The target is a universal stress protein from Betaproteobacteria.

Target sequence: MYKHLLLPTDGSALAGKAIVKGLALAKAFNARVTLVSVVPEFRMVADESFAVPMSAQLKGRYEKEAIARAAGMLRKLQQKAAKSGVKADIVAVTGDLPYRQIIATARSRKCDLVVMASHGRRGLTGLLLGSETVKVLTHSKTPVLVVR

Starting minibinder sequence: MLRYAQNRPNGRLIAEAHQEGDFFHIHFTYTIGGKTFEASAAYDIEDLRRDFDEEGGTFSFDKSSSPFSEDAKKKFKELVRDPVSAILHVFFA

This is the structural model for those sequences.
Amino acid sequence: MYKHLLLPTDGSALAGKAIVKGLALAKAFNARVTLVSVVPEFRMVADESFAVPMSAQLKGRYEKEAIARAAGMLRKLQQKAAKSGVKADIVAVTGDLPYRQIIATARSRKCDLVVMASHGRRGLTGLLLGSETVKVLTHSKTPVLVVR
Amino acid sequence: MLRYAQNRPNGRLIAEAHQEGDFFHIHFTYTIGGKTFEASAAYDIEDLRRDFDEEGGTFSFDKSSSPFSEDAKKKFKELVRDPVSAILHVFFA
């Protein structure tokens, strides 16, 4: 039986639905939870040679603010989990490749199941999975359950 | 649709489940040592909910499309026990 679930979220409505189902599952298994949000690394489209000193300052400030916002969102979900009797830890990390951070977090936190959304905003007819979800399913050594 | 995947250095288990009408369909693909085993089942949802409420519906080889030996069926049943429980908890949640 699963004992430690990893629940990724990007704050979207579809990720929120997967969180609800993941918390219900954790309660049913009497499992603990790690909530993870991957914040994109700061990237500039413009030529960085113009703004090398300003780019470094902008990168640092963007990442601090984005991590703080992600952590705030995760704390609200942690409170929701606690109201349901589920112990949850939170992790907010930066990365350009969310699936790699999800897999790394599952490994470092010794999670035994990842529960995540199929994809969301582009639920086009015929599309079953978003690209990050496919990559987690393909590369994770931790079992993955995808929900809608 | 629900999808479960477990990758191992020496194998992979995939389960895919969906509802169609009054039936719950589940399909397993299990690859180990270069061999692929498949099993499929369909359950009446009312029967499945009853079994789930009475302590976890389990996958039955009696409805499988794959010919397994009795030893292989027993091992496969043990292998999918936790994945099936997770799938059914989410499906009925």
């Amino acid at each position: 039986m699963y004992k430690h679930l990893l629940l990724p979220t990007d704050g979207s409505a579809l990720a929120g639905k997967a969180i609800v189902k993941g918390l219900a599952l954790a309660k049913a298994f009497n499992a603990r939870v790690t909530l993870v949000s991957v914040v994109p690394e700061f990237r500039m489209v413009a030529d960085e040679s113009f703004a090398v000193p300003m780019s470094a300052q902008l990168k640092g400030r963007y990442e601090k603010e984005a991590i703080a916002r992600a952590a705030g969102m995760l704390r609200k979900l942690q409170q929701k989990a606690a109201k349901s009797g589920v112990k949850a830890d939170i992790v907010a990390v930066t990365g350009d490749l969310p699936y790699r951070q999800i897999i790394a977090t599952a490994r470092s936190r010794k999670c035994d199941l990842v529960v995540m959304a199929s994809h969301g905003r582009r639920g086009l007819t015929g599309l079953l999975l978003g690209s990050e979800t496919v990559k987690v399913l393909t590369h994770s050594k931790t079992p993955v359950l995808v929900v809608r | 649709m629900l999808r479960y995947a477990q990758n191992r250095p020496n194998g992979r288990l995939i389960a895919e489940a969906h509802q169609e009408g009054d039936f719950f369909h589940i399909h397993f693909t299990y690859t180990i040592g270069g061999k692929t085993f498949e099993a499929s089942a369909a359950y009446d949802i009312e029967d499945l909910r009853r079994d789930f409420d009475e302590e976890g519906g389990t996958f039955s080889f009696d409805k499988s499309s794959s010919p397994f030996s009795e030893d292989a069926k027993k091992k496969f049943k043990e292998l999918v026990r936790d994945p099936v429980s997770a799938i059914l908890h989410v499906f009925f949640a």

None of these binders was made or assayed; all structures and effects on binding are computed predictions.

The binder edit Tyr4Arg was strongly disfavored by the calculation. Tyr4, on the binder's first strand, had packed against target Pro143 and Leu145 and hydrogen-bonded to target Tyr2. With arginine, the binder could not be placed reliably, probably because a flexible, charged side chain was a poor substitute for a ring on this nonpolar surface.

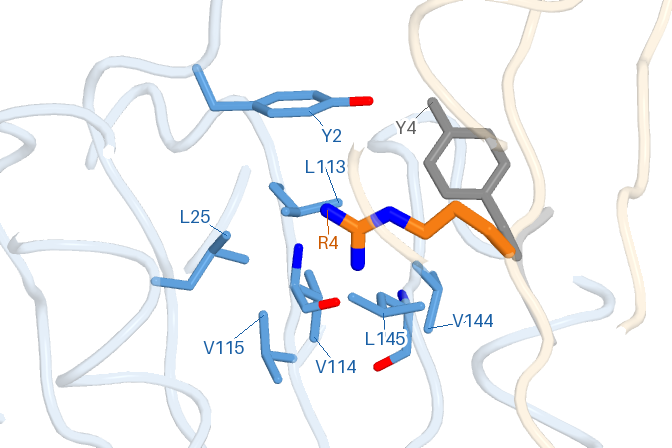
Tyr4Arg overlaid on the earlier pose near target Tyr2 and Leu145, with the old side chain gray, the new one orange and target residues blue. These views use one predicted model apiece and draw its polar contacts as dashes; the description keeps to bonds found in a majority of the models.

A variant combining Met1Gly, Arg3Gly, Asp82Met and Ala86Leu was a poorer predicted binder, with no dependable pose. Binder Met1 had only grazed the target, but Arg3 had made a backbone hydrogen bond with target Val146. On the binder's second helix, Asp82 had bonded to the backbone of target Met1, and Ala86 had fitted against target Tyr2, Leu25 and Phe29. Glycine may have loosened the strand, or leucine crowded the helix contact; these effects could not be separated.

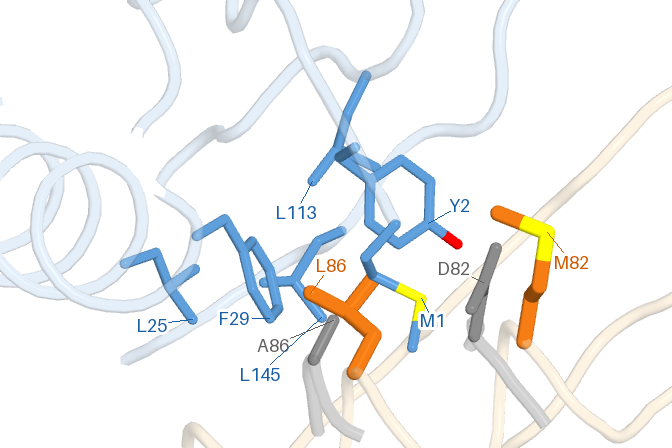
Ala86Leu and Asp82Met with target Met1, Tyr2, Leu25 and Phe29.

Together, Arg3Ala, Tyr4Glu, Ala5Ser and Gln6Glu were predicted to impair binding severely. Binder residues 3 and 5 had paired through their backbones with target Val146 and Val144, while residues 4 and 6 lay against target Pro143. The variant had no convincing pose. Charge in place of the ring at position 4 was a plausible cause, although any of the edits could have contributed.

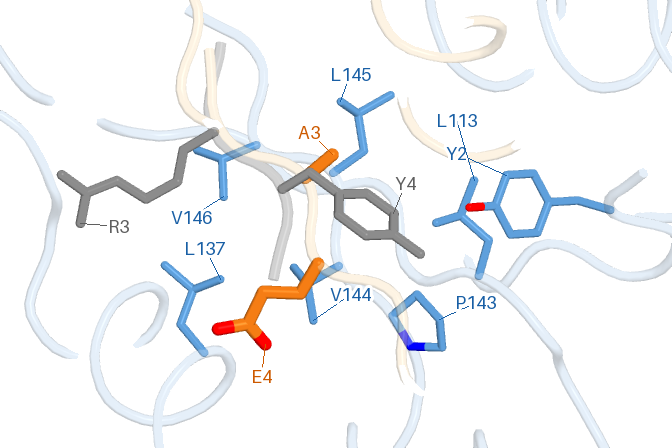
Tyr4Glu and Arg3Ala beside target Pro143, Val144, Leu145 and Val146.

Ile87Ser was predicted to destabilize the complex greatly, leaving the binder's position uncertain. Ile87, on the second helix, had made only glancing contact with target Leu145, too little to explain the result. The isoleucine may have supported the binder's own hydrophobic packing in a way that small, polar serine could not.

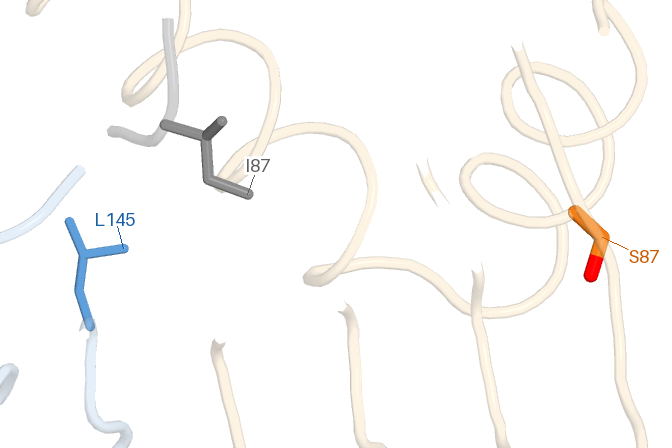
Ile87Ser overlaid on the earlier pose near target Leu145.

Leu2Gln was predicted to be deleterious. Leu2, at the start of the binder's first strand, had rested on target Val147, and the variant yielded no reliable pose. A polar amide was presumably a less suitable partner for valine than leucine's hydrocarbon.

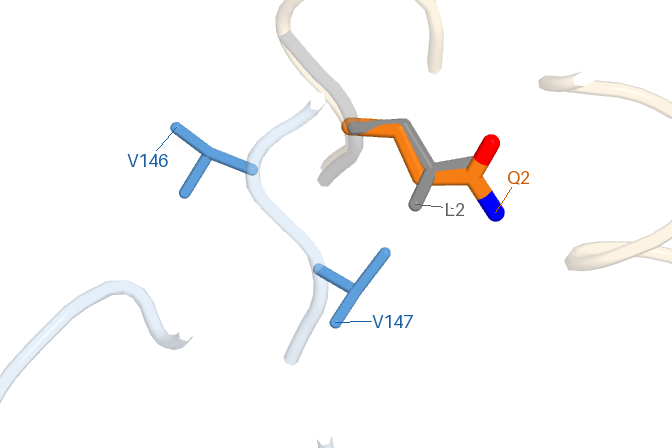
Leu2Gln beside target Val146 and Val147.

The calculation favored Tyr4Phe, which became the working design. Removing the hydroxyl gave up the hydrogen bond to target Tyr2 but preserved the ring's packing on target Pro143 and Leu145. Binder Val90 also gained contact with target Leu145 and a backbone hydrogen bond to target Lys21. Together with the arginine result, this suggested that the site valued a nonpolar ring more than a hydrogen bond.

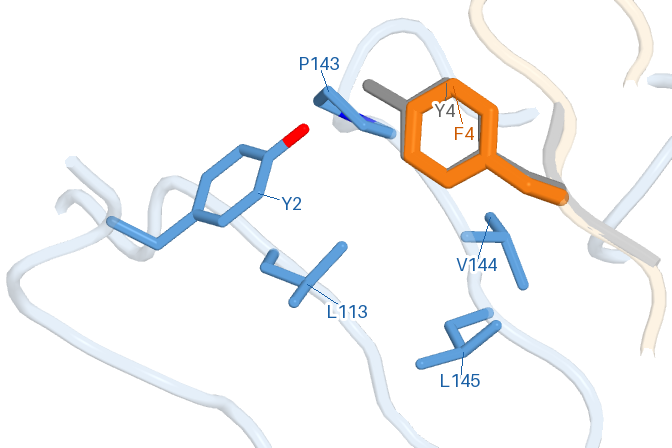
Tyr4Phe with target Tyr2, Leu113, Pro143 and Leu145.

The combination of Met1Gln, Gln6Tyr, Ala86Ile and His89Met gave a much poorer predicted binder, without a trustworthy pose. Binder Met1 had been peripheral, Gln6 had lain on target Pro143, Ala86 had met target Tyr2, Leu25 and Phe29, and His89 had covered target Leu25 and Ala28. Enlarging residue 86 was again a possible source of crowding, but it was not tested alone.

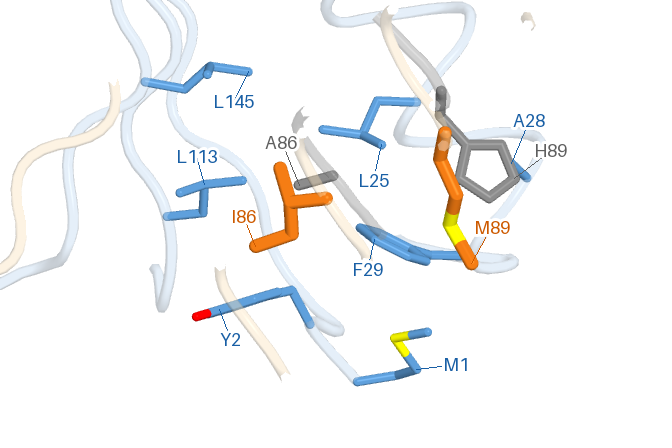
Ala86Ile and His89Met with target Tyr2, Leu25, Ala28 and Phe29.

Asn7Met was disfavored by the calculation. From the first strand, Asn7 had hydrogen-bonded to the backbone of target Leu137, Thr138 and Ser140, whereas methionine merely brushed target Ser140 and Lys141. Binder Arg12 also lost its bond to the backbone of target Leu137. This exposed stretch of backbone appeared to need a polar partner, which methionine could not provide.

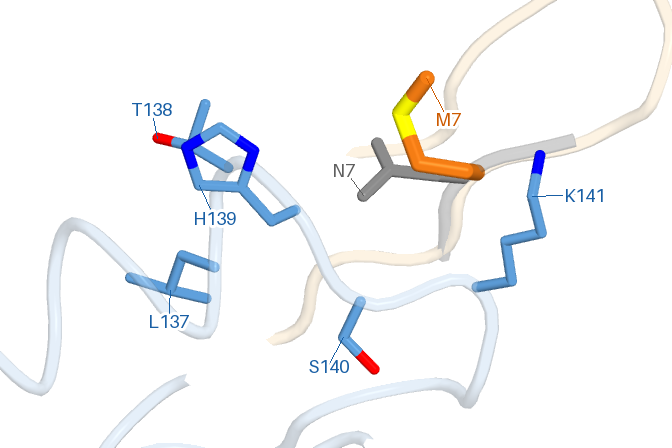
Asn7Met beside target residues Leu137 through Lys141.

Pro83Ala was predicted to be highly deleterious. Both residues made only marginal contact with target Tyr2, but neighboring interactions shifted. Binder Asp82 and Val90 lost their hydrogen bonds to target Met1 and Lys21, and binder Ser85 moved from target Phe29 to target Met1. Proline's rigidity may have helped position the second helix.

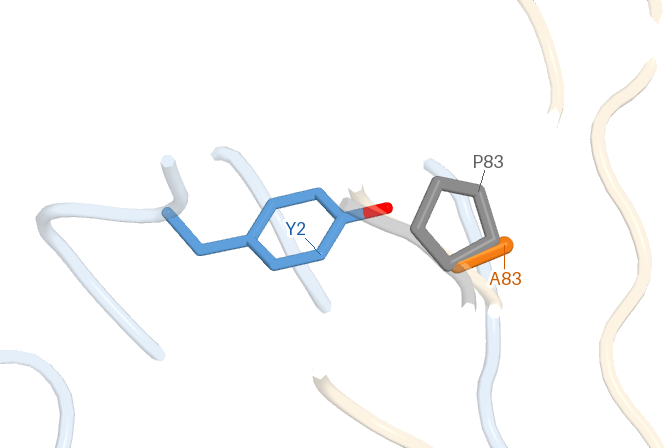
Pro83Ala near target Tyr2.

Ile87Phe was predicted to weaken the complex markedly. The new ring packed more fully on target Leu145, but binder Phe4 lost that same contact, binder Ala86 left target Tyr2, and the bond between binder Val90 and target Lys21 disappeared. The ring probably displaced its neighbors. Since serine had also been disfavored, position 87 seemed to require both the size and the hydrophobicity of isoleucine.

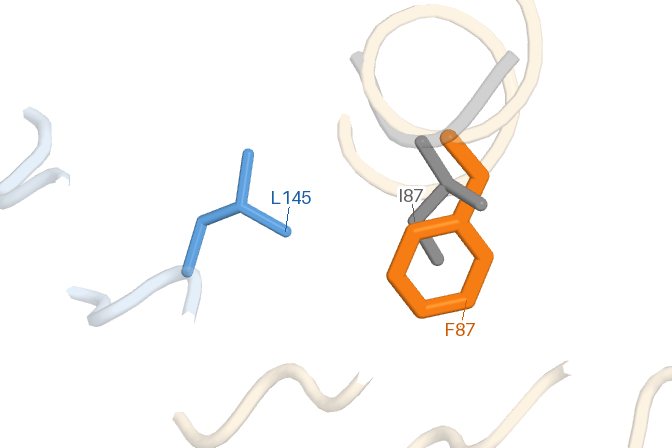
Ile87Phe beside target Leu145.

For Ala86Gly, the calculation predicted a large impairment of binding and found no well-defined pose. The edit removed the methyl group that had nestled among target Tyr2, Leu25 and Phe29. Both the lost packing and glycine's tendency to weaken helices could have contributed.

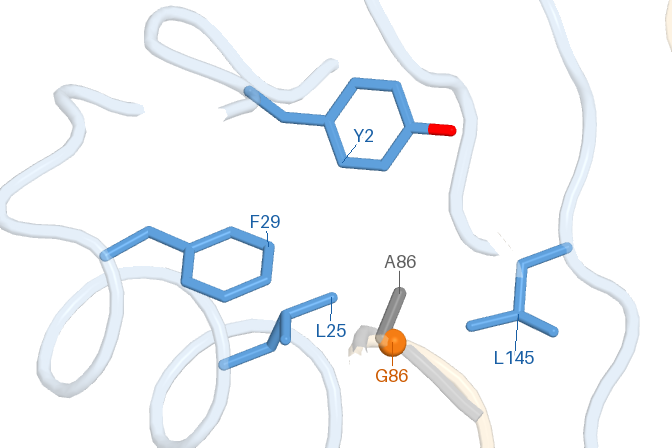
Ala86Gly overlaid on the earlier pose near target Tyr2, Leu25 and Phe29.

Ser85Asn produced a poorer predicted binder. Asparagine retained serine's contact with target Phe29, and binder Asp82 and His89 gained some packing, but binder Val90 lost its hydrogen bond to target Lys21. The contacts offered no clear explanation, though asparagine is generally a poor helix former.

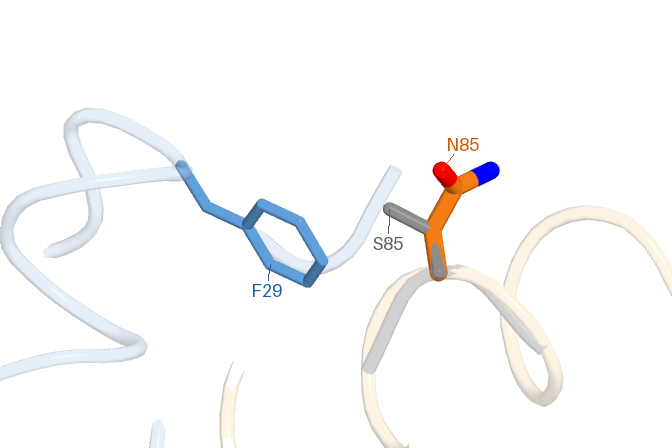
Ser85Asn beside target Phe29.

Editing the binder's N-terminus with Met1Glu was predicted to improve binding greatly, and this variant became the working design. Methionine had skimmed target Val146, Val147 and Arg148; glutamate lightly touched only Val146 and Arg148. Elsewhere, binder Ala93 gained a backbone hydrogen bond to target Lys21. Attraction between the new negative charge and target Arg148 may have helped, although no salt bridge was modelled.

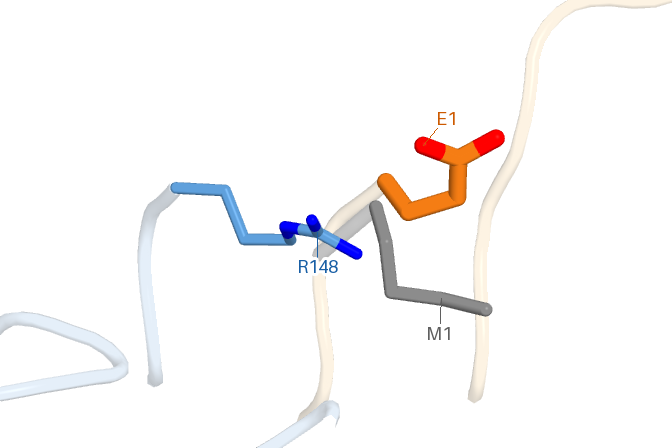
Met1Glu near target Arg148.

Ser60Asn was predicted to destabilize the complex. Neither residue at this position on the binder's fifth strand made sustained contact with the target. Nevertheless, binder Phe4, Ser85 and Val90 lost interactions with target Leu145, Phe29 and Lys21, respectively, suggesting an indirect effect through the binder's fold.

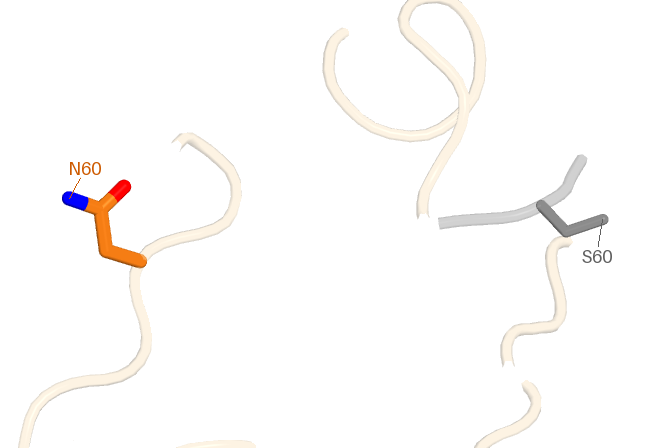
Ser60Asn, with the old binder overlaid on the new pose and no target residue close enough to draw.

His18Arg was predicted to be neutral, and the working design was unchanged. Both side chains, on the binder's second strand, stayed clear of the target, consistent with the lack of effect.

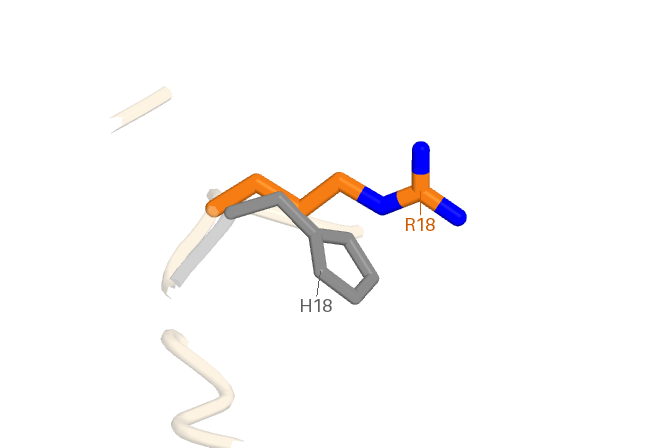
His18Arg, with no target residue close enough to draw.

Combining Arg3Leu, His18Arg, Asp82Ala and Phe92Leu was predicted to be beneficial, and all were carried into the working design. Binder Leu3 kept the backbone bond to target Val146 but lacked arginine's contact with target Leu129. Binder Ala82 still packed on target Tyr2 but gave up the hydrogen bond to target Met1, against which binder Glu54, Arg81 and Ser85 now packed. Binder residues 18 and 92 remained off the interface. The hydrogen bonds to target Lys21 were lost, as was the contact of binder Val90 with target Leu145, so none was essential. New packing around target Met1 may have compensated, but no single edit could be credited, and His18Arg alone had been neutral.

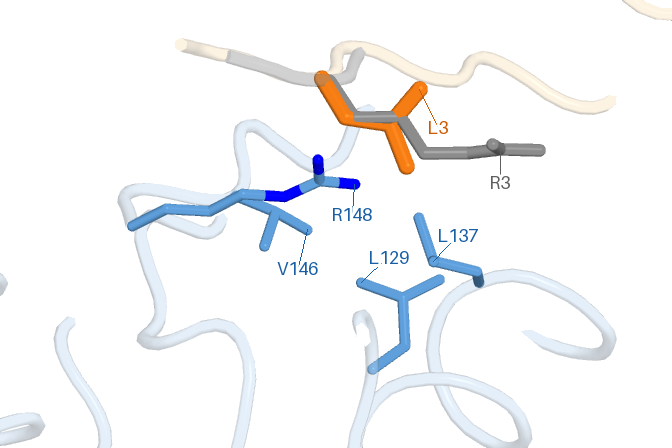
Arg3Leu with target Leu129, Leu137, Val146 and Arg148.

This variant was the best overall, a far better predicted binder than the starting design, with a confidently modelled interface. It carried Met1Glu, Arg3Leu, Tyr4Phe, His18Arg, Asp82Ala and Phe92Leu.

Final sequence: ELLFAQNRPNGRLIAEARQEGDFFHIHFTYTIGGKTFEASAAYDIEDLRRDFDEEGGTFSFDKSSSPFSEDAKKKFKELVRAPVSAILHVFLA

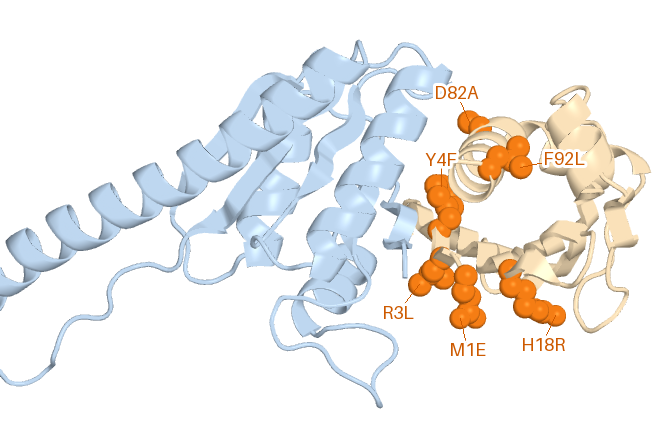
The final complex, with the target pale blue, the binder pale orange and side chains that differ from the start shown as orange spheres.

For this target, the predictions favored a binder strand paired through residues 3 and 5 with target Val146 and Val144. Along it, they favored glutamate at position 1 near target Arg148, leucine at 2 against target Val147, phenylalanine at 4 on target Leu113, Pro143 and Leu145, and asparagine at 7 to bond with the target backbone around Thr138. Charge at position 4, a polar residue at 2 and a nonpolar one at 7 were disfavored.

On the binder's second helix, the predictions favored alanine at 86 against target Tyr2, Leu25 and Phe29, flanked by Ser85, His89 and Val90, with Ala82 accepted in combination. Glycine at 86 was disfavored, as were the combined variants that enlarged this residue. The calculations also favored retaining binder Pro83, Ile87 and Ser60, whose replacement impaired predicted binding even though they made little or no contact with the target.